# Minibinder variants against GldC

The target was the gliding motility protein GldC from Saprospirales.

Target sequence: MNSKVKKTSEITIKVGLDENNMPIAMDWAASDNPAGKTPQAVKGMLLSLFSERQKETLKIDLWTKDMQVQEMDRFVYQTLRGMADTYFKATQNKEMANALQQFVFYFGQQTNIIPKQEDVK

Starting binder sequence: MEVDLKKLSEEELLEYAVEIALEEVEGAKLVTPPILMYKDKKGNLYIVSVVIKDEEGQKYKVYVDYNVKTNEILVLVEPSYSKNDVEEQ

Backbone model:
């Protein structure tokens, strides 16, 4: 018994490059976005694709030249938080999800996204 | 409105996080039950994850970070395009 694709959804990422092929502008859109919104500008993308055949992860990571360090810190922090959530929901491995979230807290404190507390190490 | 986080049980913190999340987006409805993602060993820090959906069907992942010791609440709202969420019945 084979499942059939009923509906196809597209995610489009457009990357504007300068004369040195460096990203200077990016936007994204989804074909089934319920809001019907135009493409939205972004400064960064961390894309991970798990190959069905090879069981390996392909990474396509891009960010614009004008992205600031503080923006990258926030981007990575929020990405790490989402990864911990996704991992827990997908695997139910609470122990490893908690360990990941503990590091995310450390990361947020060290990058000054989260206020440091004297009692927390 | 001042809420004393030290007086709330873990279950009450989860329920309060839903109230907070639903206020972030007008007309929102709950998609998943609140999930306690993190609790530190001292019981001072909690992270609750809540998924909500607006009237147009756009999902948002809302994180509610409690600091019980300082009585602070931090809220992070992210649009979500995940297809793998399990809706509440």

All structures and outcomes below were computed from predicted models of the interface, not measured.

## Step 1: Y81L

Binder Y81, in a loop, rested against target W28. The Y81L variant was compared with the starting design, and its predicted binding was judged worse. The variant could not be placed reliably on the target, so its contacts were unknown. Leucine is hydrophobic but has no ring, which suggests that the tryptophan favored a broad aromatic partner.

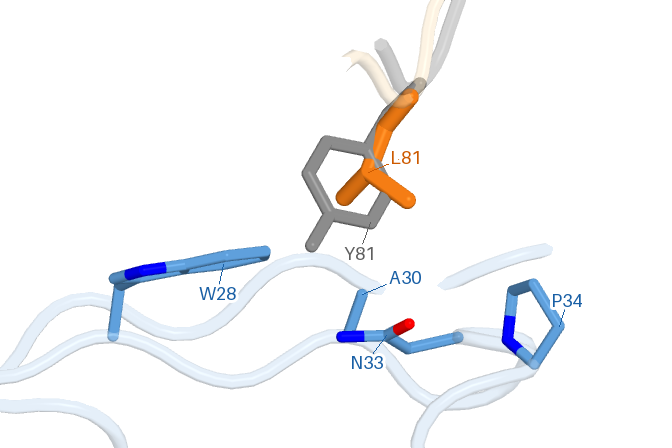
Y81L near target W28, A30, N33 and P34, with the old side chain in gray, the new one in orange and target residues in blue. Dashes in these pictures mark polar contacts in a single prediction; the text counts only contacts that most of the models share.

## Step 2: M37K

Binder M37, on strand 1, lay against target D85. M37K weakened the predicted affinity for the target, and no dependable binding geometry emerged. Although lysine could in principle pair with the aspartate, the cost of partly burying a charge probably outweighed any attraction.

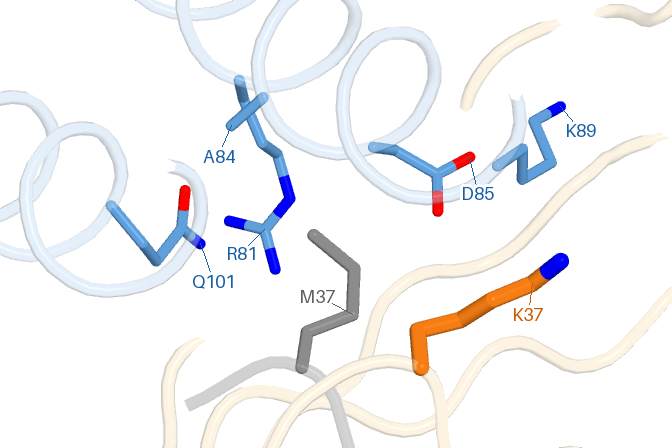
M37K with target R81, A84, D85, K89 and Q101.

## Step 3: M37H

M37H put a polar ring in place of the same methionine beside target D85. Modelled binding dropped, and the binder's placement was again uncertain. Together with the lysine result, this suggested that the position needed a flexible, nonpolar side chain.

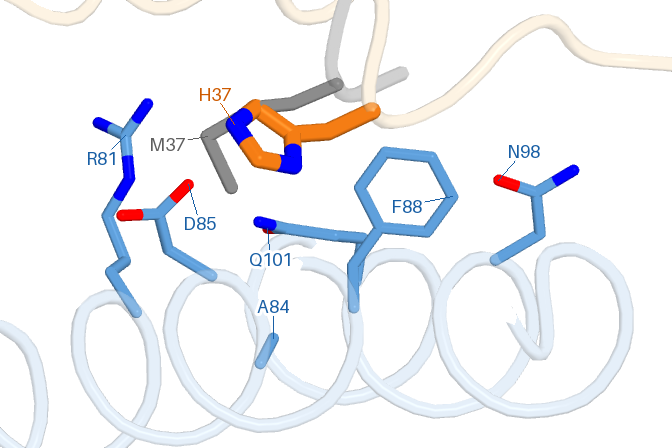
M37H with target R81, A84, D85, F88, N98 and Q101.

## Step 4: Y63Q

Binder Y63, on strand 3, leaned on target R81. Set against the starting design, Y63Q was predicted to bind worse. The model gave no trustworthy contacts for the glutamine. An aromatic face is a good partner for arginine, and a smaller amide probably could not supply the same surface.

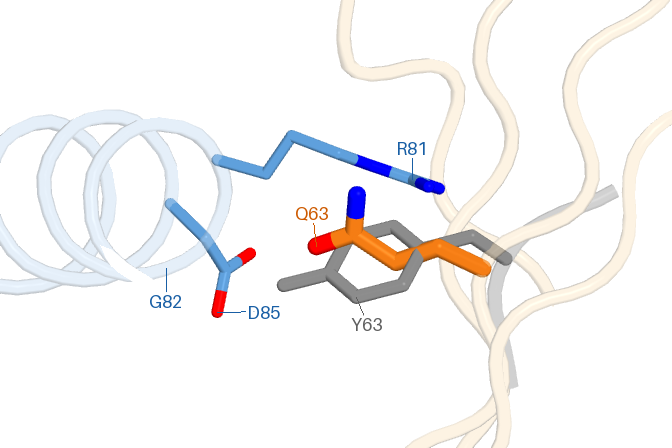
Y63Q beside target R81, G82 and D85.

## Step 5: Y38S

Binder Y38, on strand 1, covered Q101, Q102 and F105 on a target helix. Y38S lowered the computed affinity and left the arrangement of the complex in doubt. Serine retains a hydroxyl but is far too short to span those residues, so lost packing was the likely cause.

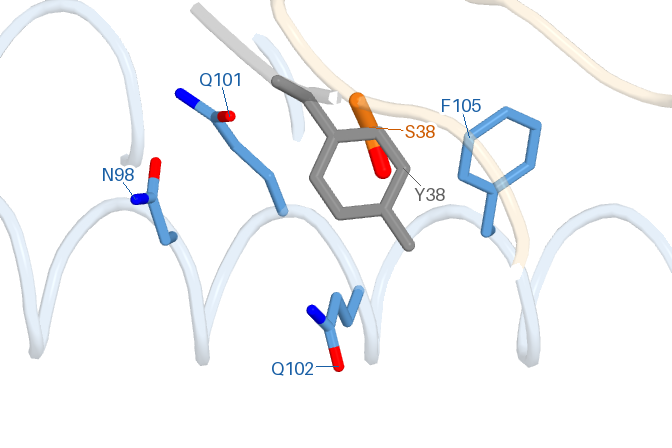
Y38S with target N98, Q101, Q102 and F105.

## Step 6: L45I

Binder L45, on strand 2, contacted target F105. With L45I, predicted binding stayed level, and the replacement was not kept. Isoleucine met the same phenylalanine, so this hydrophobic contact appeared to tolerate a change in branching.

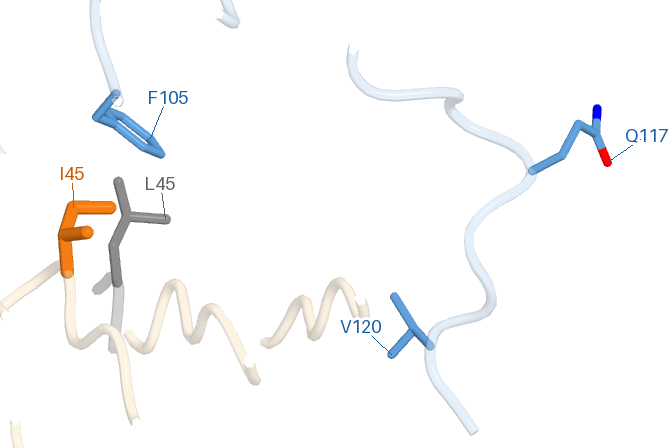
L45I with target F105, Q117 and V120.

## Step 7: G57M

Binder G57, on strand 3, only grazed P34 in a target loop. The G57M variant was judged equivalent to the starting design in predicted binding and was set aside. Methionine also made only glancing contact with the proline, so its extra length apparently added little useful surface.

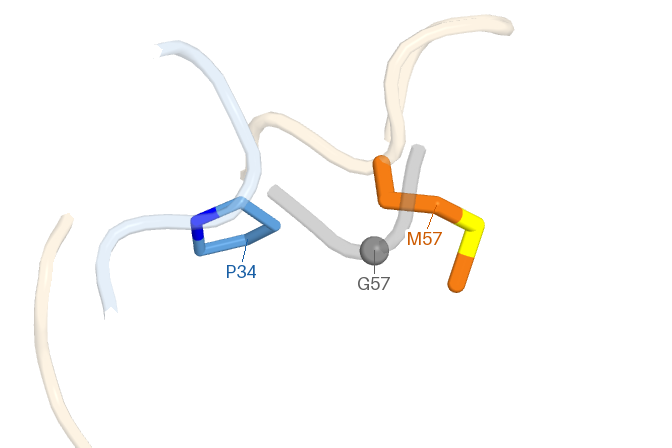
G57M near target P34.

## Step 8: Y63K

Y63K exchanged the binder tyrosine lying against target R81 for a positively charged chain. Expected affinity weakened, and the variant had no well-defined position on the target. Repulsion from the arginine may have contributed, but neutral glutamine had also fared worse, making loss of the ring the simpler explanation for both.

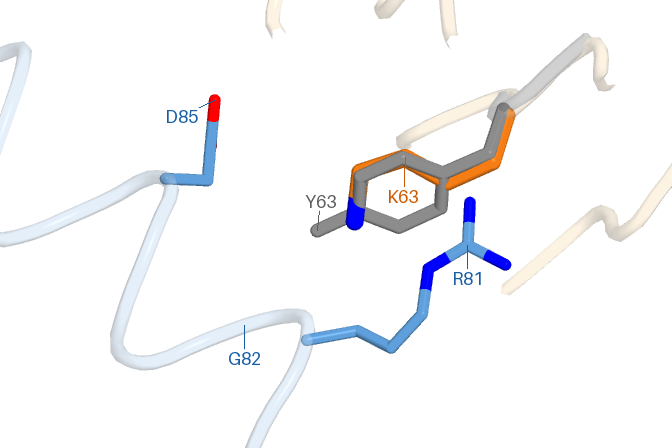
Y63K laid onto the earlier design's pose, with target R81, G82 and D85.

## Step 9: K42N

Binder K42, in a loop, brushed target D119. Given K42N, modelled binding held steady, and the starting design remained the best design so far. Asparagine had no consistent target partner. Despite the opposite charges, the original contact had probably been too marginal to matter.

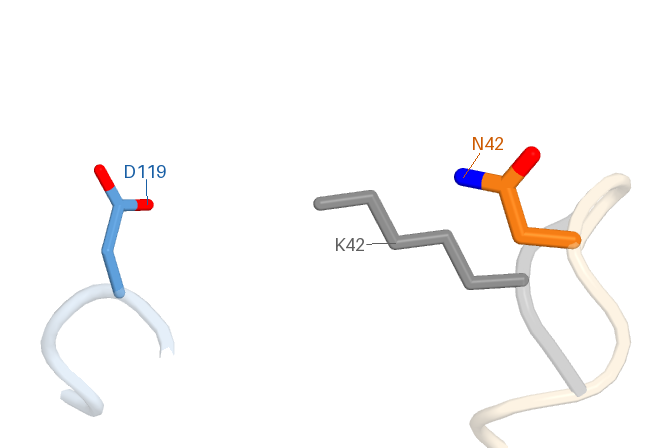
K42N near target D119.

## Step 10: D40S

Binder D40 sat in a loop without any lasting target contact. The D40S variant was compared with the starting design, and its predicted binding was judged better, so it was carried forward.

Serine made no lasting contact either, but elsewhere binder K69 gained a salt bridge to target E118. Removing a negative charge may have eased the approach of the acidic target segment containing E118 and D119. Contacts at the replaced position did not themselves explain the gain.

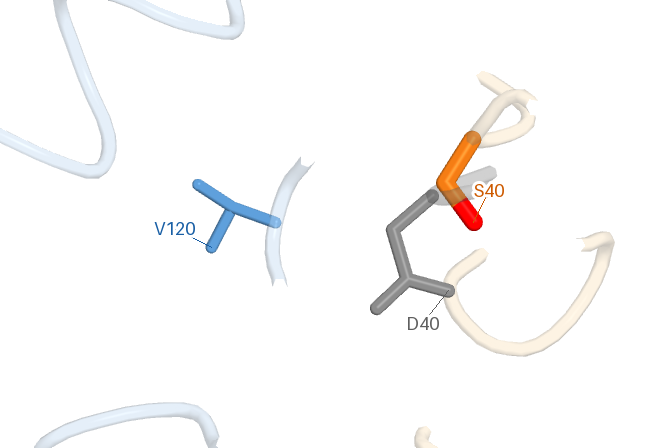
D40S near target V120.

## Step 11: K41Q

In the design carrying D40S, binder loop residue K41 lay against target K121. K41Q left predicted affinity about where it was and was not adopted. Glutamine did not engage the target steadily, and binder M37 lost a contact with target F88. Either these contacts were worth little, or relief from two neighboring positive charges offset their loss.

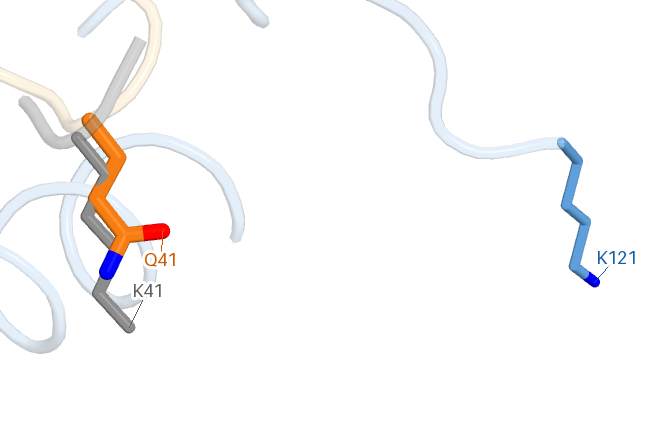
K41Q near target K121.

## Step 12: K61N

Binder K61, on strand 3, pressed against target D85 and formed a salt bridge with it, while sitting close to the like charge of target K89. With K61N, computed binding stayed level, so the lysine was retained. Asparagine made no persistent contact. The replacement removed an attraction and a repulsion together, and the two may have roughly cancelled.

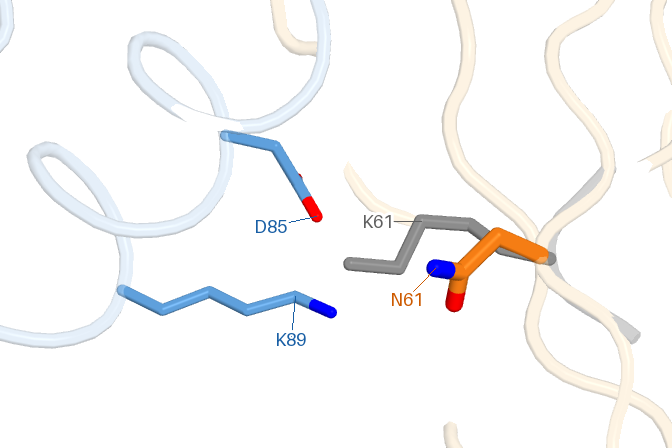
K61N with target D85 and K89.

## Step 13: D65W

Binder D65, on strand 3, formed a salt bridge with target R81. Against the best design so far, D65W was predicted to bind worse. No reliable bound arrangement was found. Tryptophan can stack with arginine, but here it apparently could not substitute for the charge pair, and its bulk may also have crowded the site.

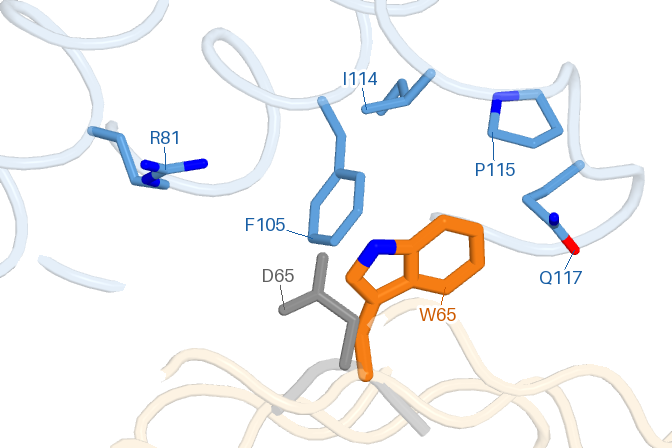
D65W with target R81, F105, I114, P115 and Q117.

## Step 14: Y38I

In the best design so far, binder Y38 spanned target N98, Q101, Q102 and F105. Y38I greatly weakened predicted affinity, and the new contacts could not be established. Since both serine and isoleucine fell short, neither a hydroxyl nor hydrophobicity alone seemed sufficient. This helix face probably favored the reach and flat surface of the ring.

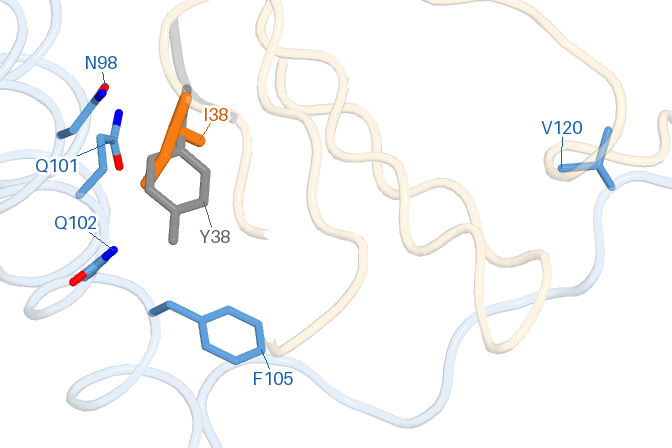
Y38I with target N98, Q101, Q102, F105 and V120.

## Step 15: I47T

Binder I47, on strand 2, sat against target R81, Q101 and F105. With I47T, predicted binding rose, and the replacement was carried forward alongside D40S.

Threonine only skimmed those residues, but binder M37 gained contacts with target A84 and Q101 while losing F88, and binder D65 now reached target F105. A smaller side chain may have let the surrounding sheet settle more closely on the target helices. Its greater polarity may also have suited the nearby arginine and glutamine.

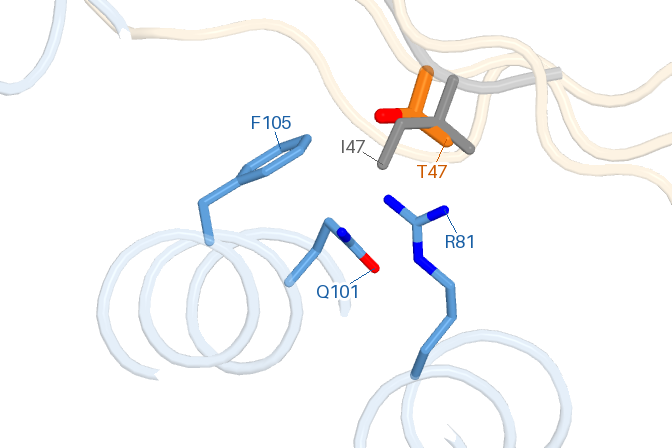
I47T with target R81, Q101 and F105.

## Step 16: G57Y

G57Y placed an aromatic ring at the binder glycine that lightly touched target P34. Its modelled binding was judged equivalent to that of the best design so far, and it was not kept. Tyrosine did settle against the proline, unlike methionine earlier. That neither helped suggested that this spot contributed little, even when a contact formed.

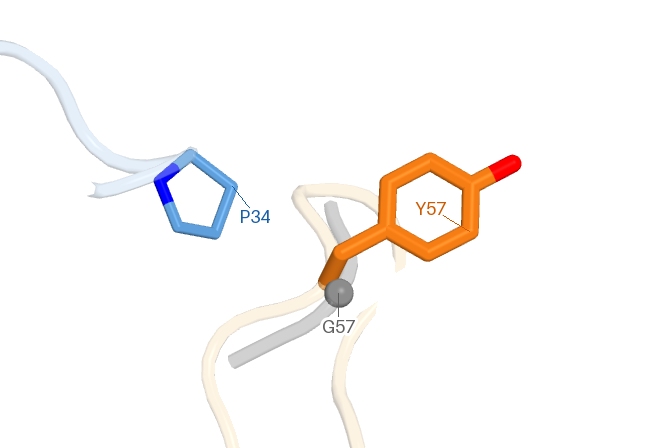
G57Y near target P34.

## Step 17: E78L

Binder E78, on strand 4, made only slight contact with Q78 on a target helix. E78L greatly improved predicted affinity and joined D40S and I47T in the best design so far.

Leucine nestled against target Q78. Elsewhere, binder Y63 gained a hydrogen bond to target D85 and binder Y81 gained contact with target D32, while binder K61 lost its salt bridge to target D85. Leucine is easier to shield from water than glutamate, which probably allowed a closer fit at this helix. The lost bridge appeared affordable, consistent with the level result for K61N.

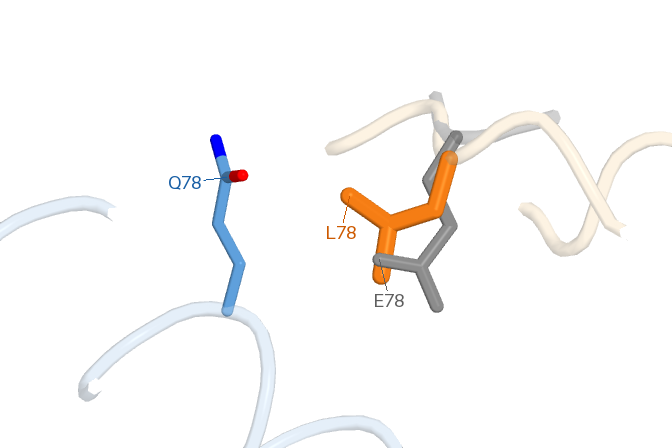
E78L beside target Q78.

## Step 18: D65L

Binder D65 now touched target F105 as well as pairing with target R81. Given D65L, predicted binding dropped sharply, and the aspartate was retained. The variant's position on the target was unresolved. Leucine might have suited the phenylalanine, but like tryptophan it removed the negative charge, pointing to the salt bridge as this position's main contribution.

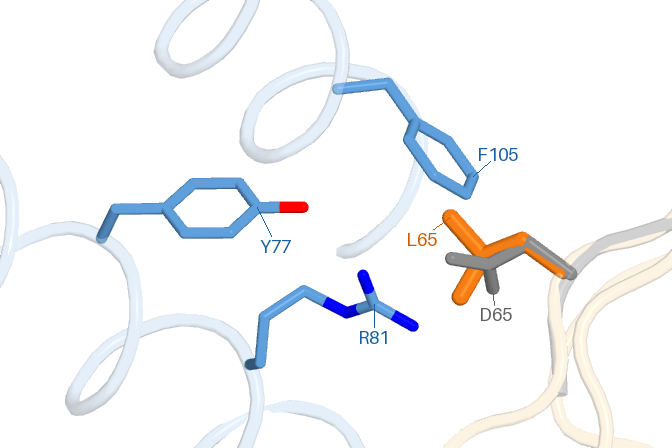
D65L laid onto the earlier design's pose, with target Y77, R81 and F105.

## Final design: D40S/I47T/E78L

The best design overall carried D40S/I47T/E78L. It ranked far above the starting design in predicted binding, and its interface was modelled with confidence.

Final binder sequence: MEVDLKKLSEEELLEYAVEIALEEVEGAKLVTPPILMYKSKKGNLYTVSVVIKDEEGQKYKVYVDYNVKTNEILVLVLPSYSKNDVEEQ

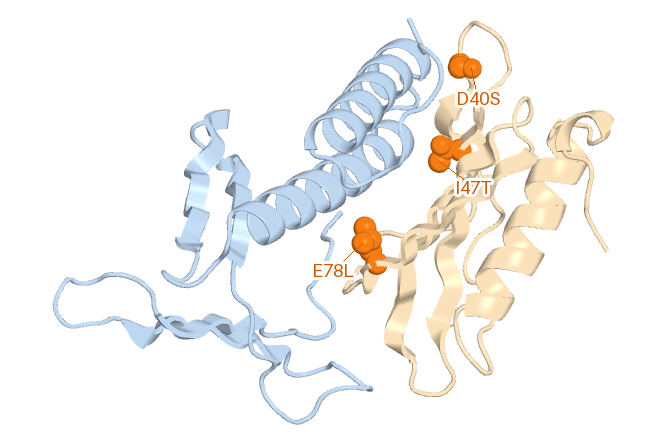
The whole final complex, with the target in pale blue, the binder in pale orange and the side chains of D40S/I47T/E78L as orange spheres.

## What the predictions favored

The predictions favored keeping the binder tyrosines Y38, Y63 and Y81. In the final model, Y38 covered target N98, Q101, Q102 and F105. Y63 lay against target R81 and D85 and hydrogen-bonded to the latter. Y81 contacted target I11, W28, A30 and D32, with hydrogen bonds to target S9 and D32. Every non-aromatic replacement tried at these positions ranked lower, though other aromatics were not tested.

They also favored a flexible, nonpolar methionine at binder position 37, against target A84, D85 and Q101, and an acidic residue at binder position 65 to pair with target R81. Lysine or histidine at 37 and hydrophobic replacements at 65 were the choices to avoid.

Around these anchors, the preferred binder residues were leucine at 78, against target Q78, the smaller threonine at 47, and neutral serine at 40. The replacements tried at binder positions 41, 42, 45, 57 and 61 made little predicted difference. Other final contacts, including binder I35 against target F88 and K89 and the salt bridges from binder K83 to target D32 and from binder D85 to target K89, were never varied, so their importance remained unknown.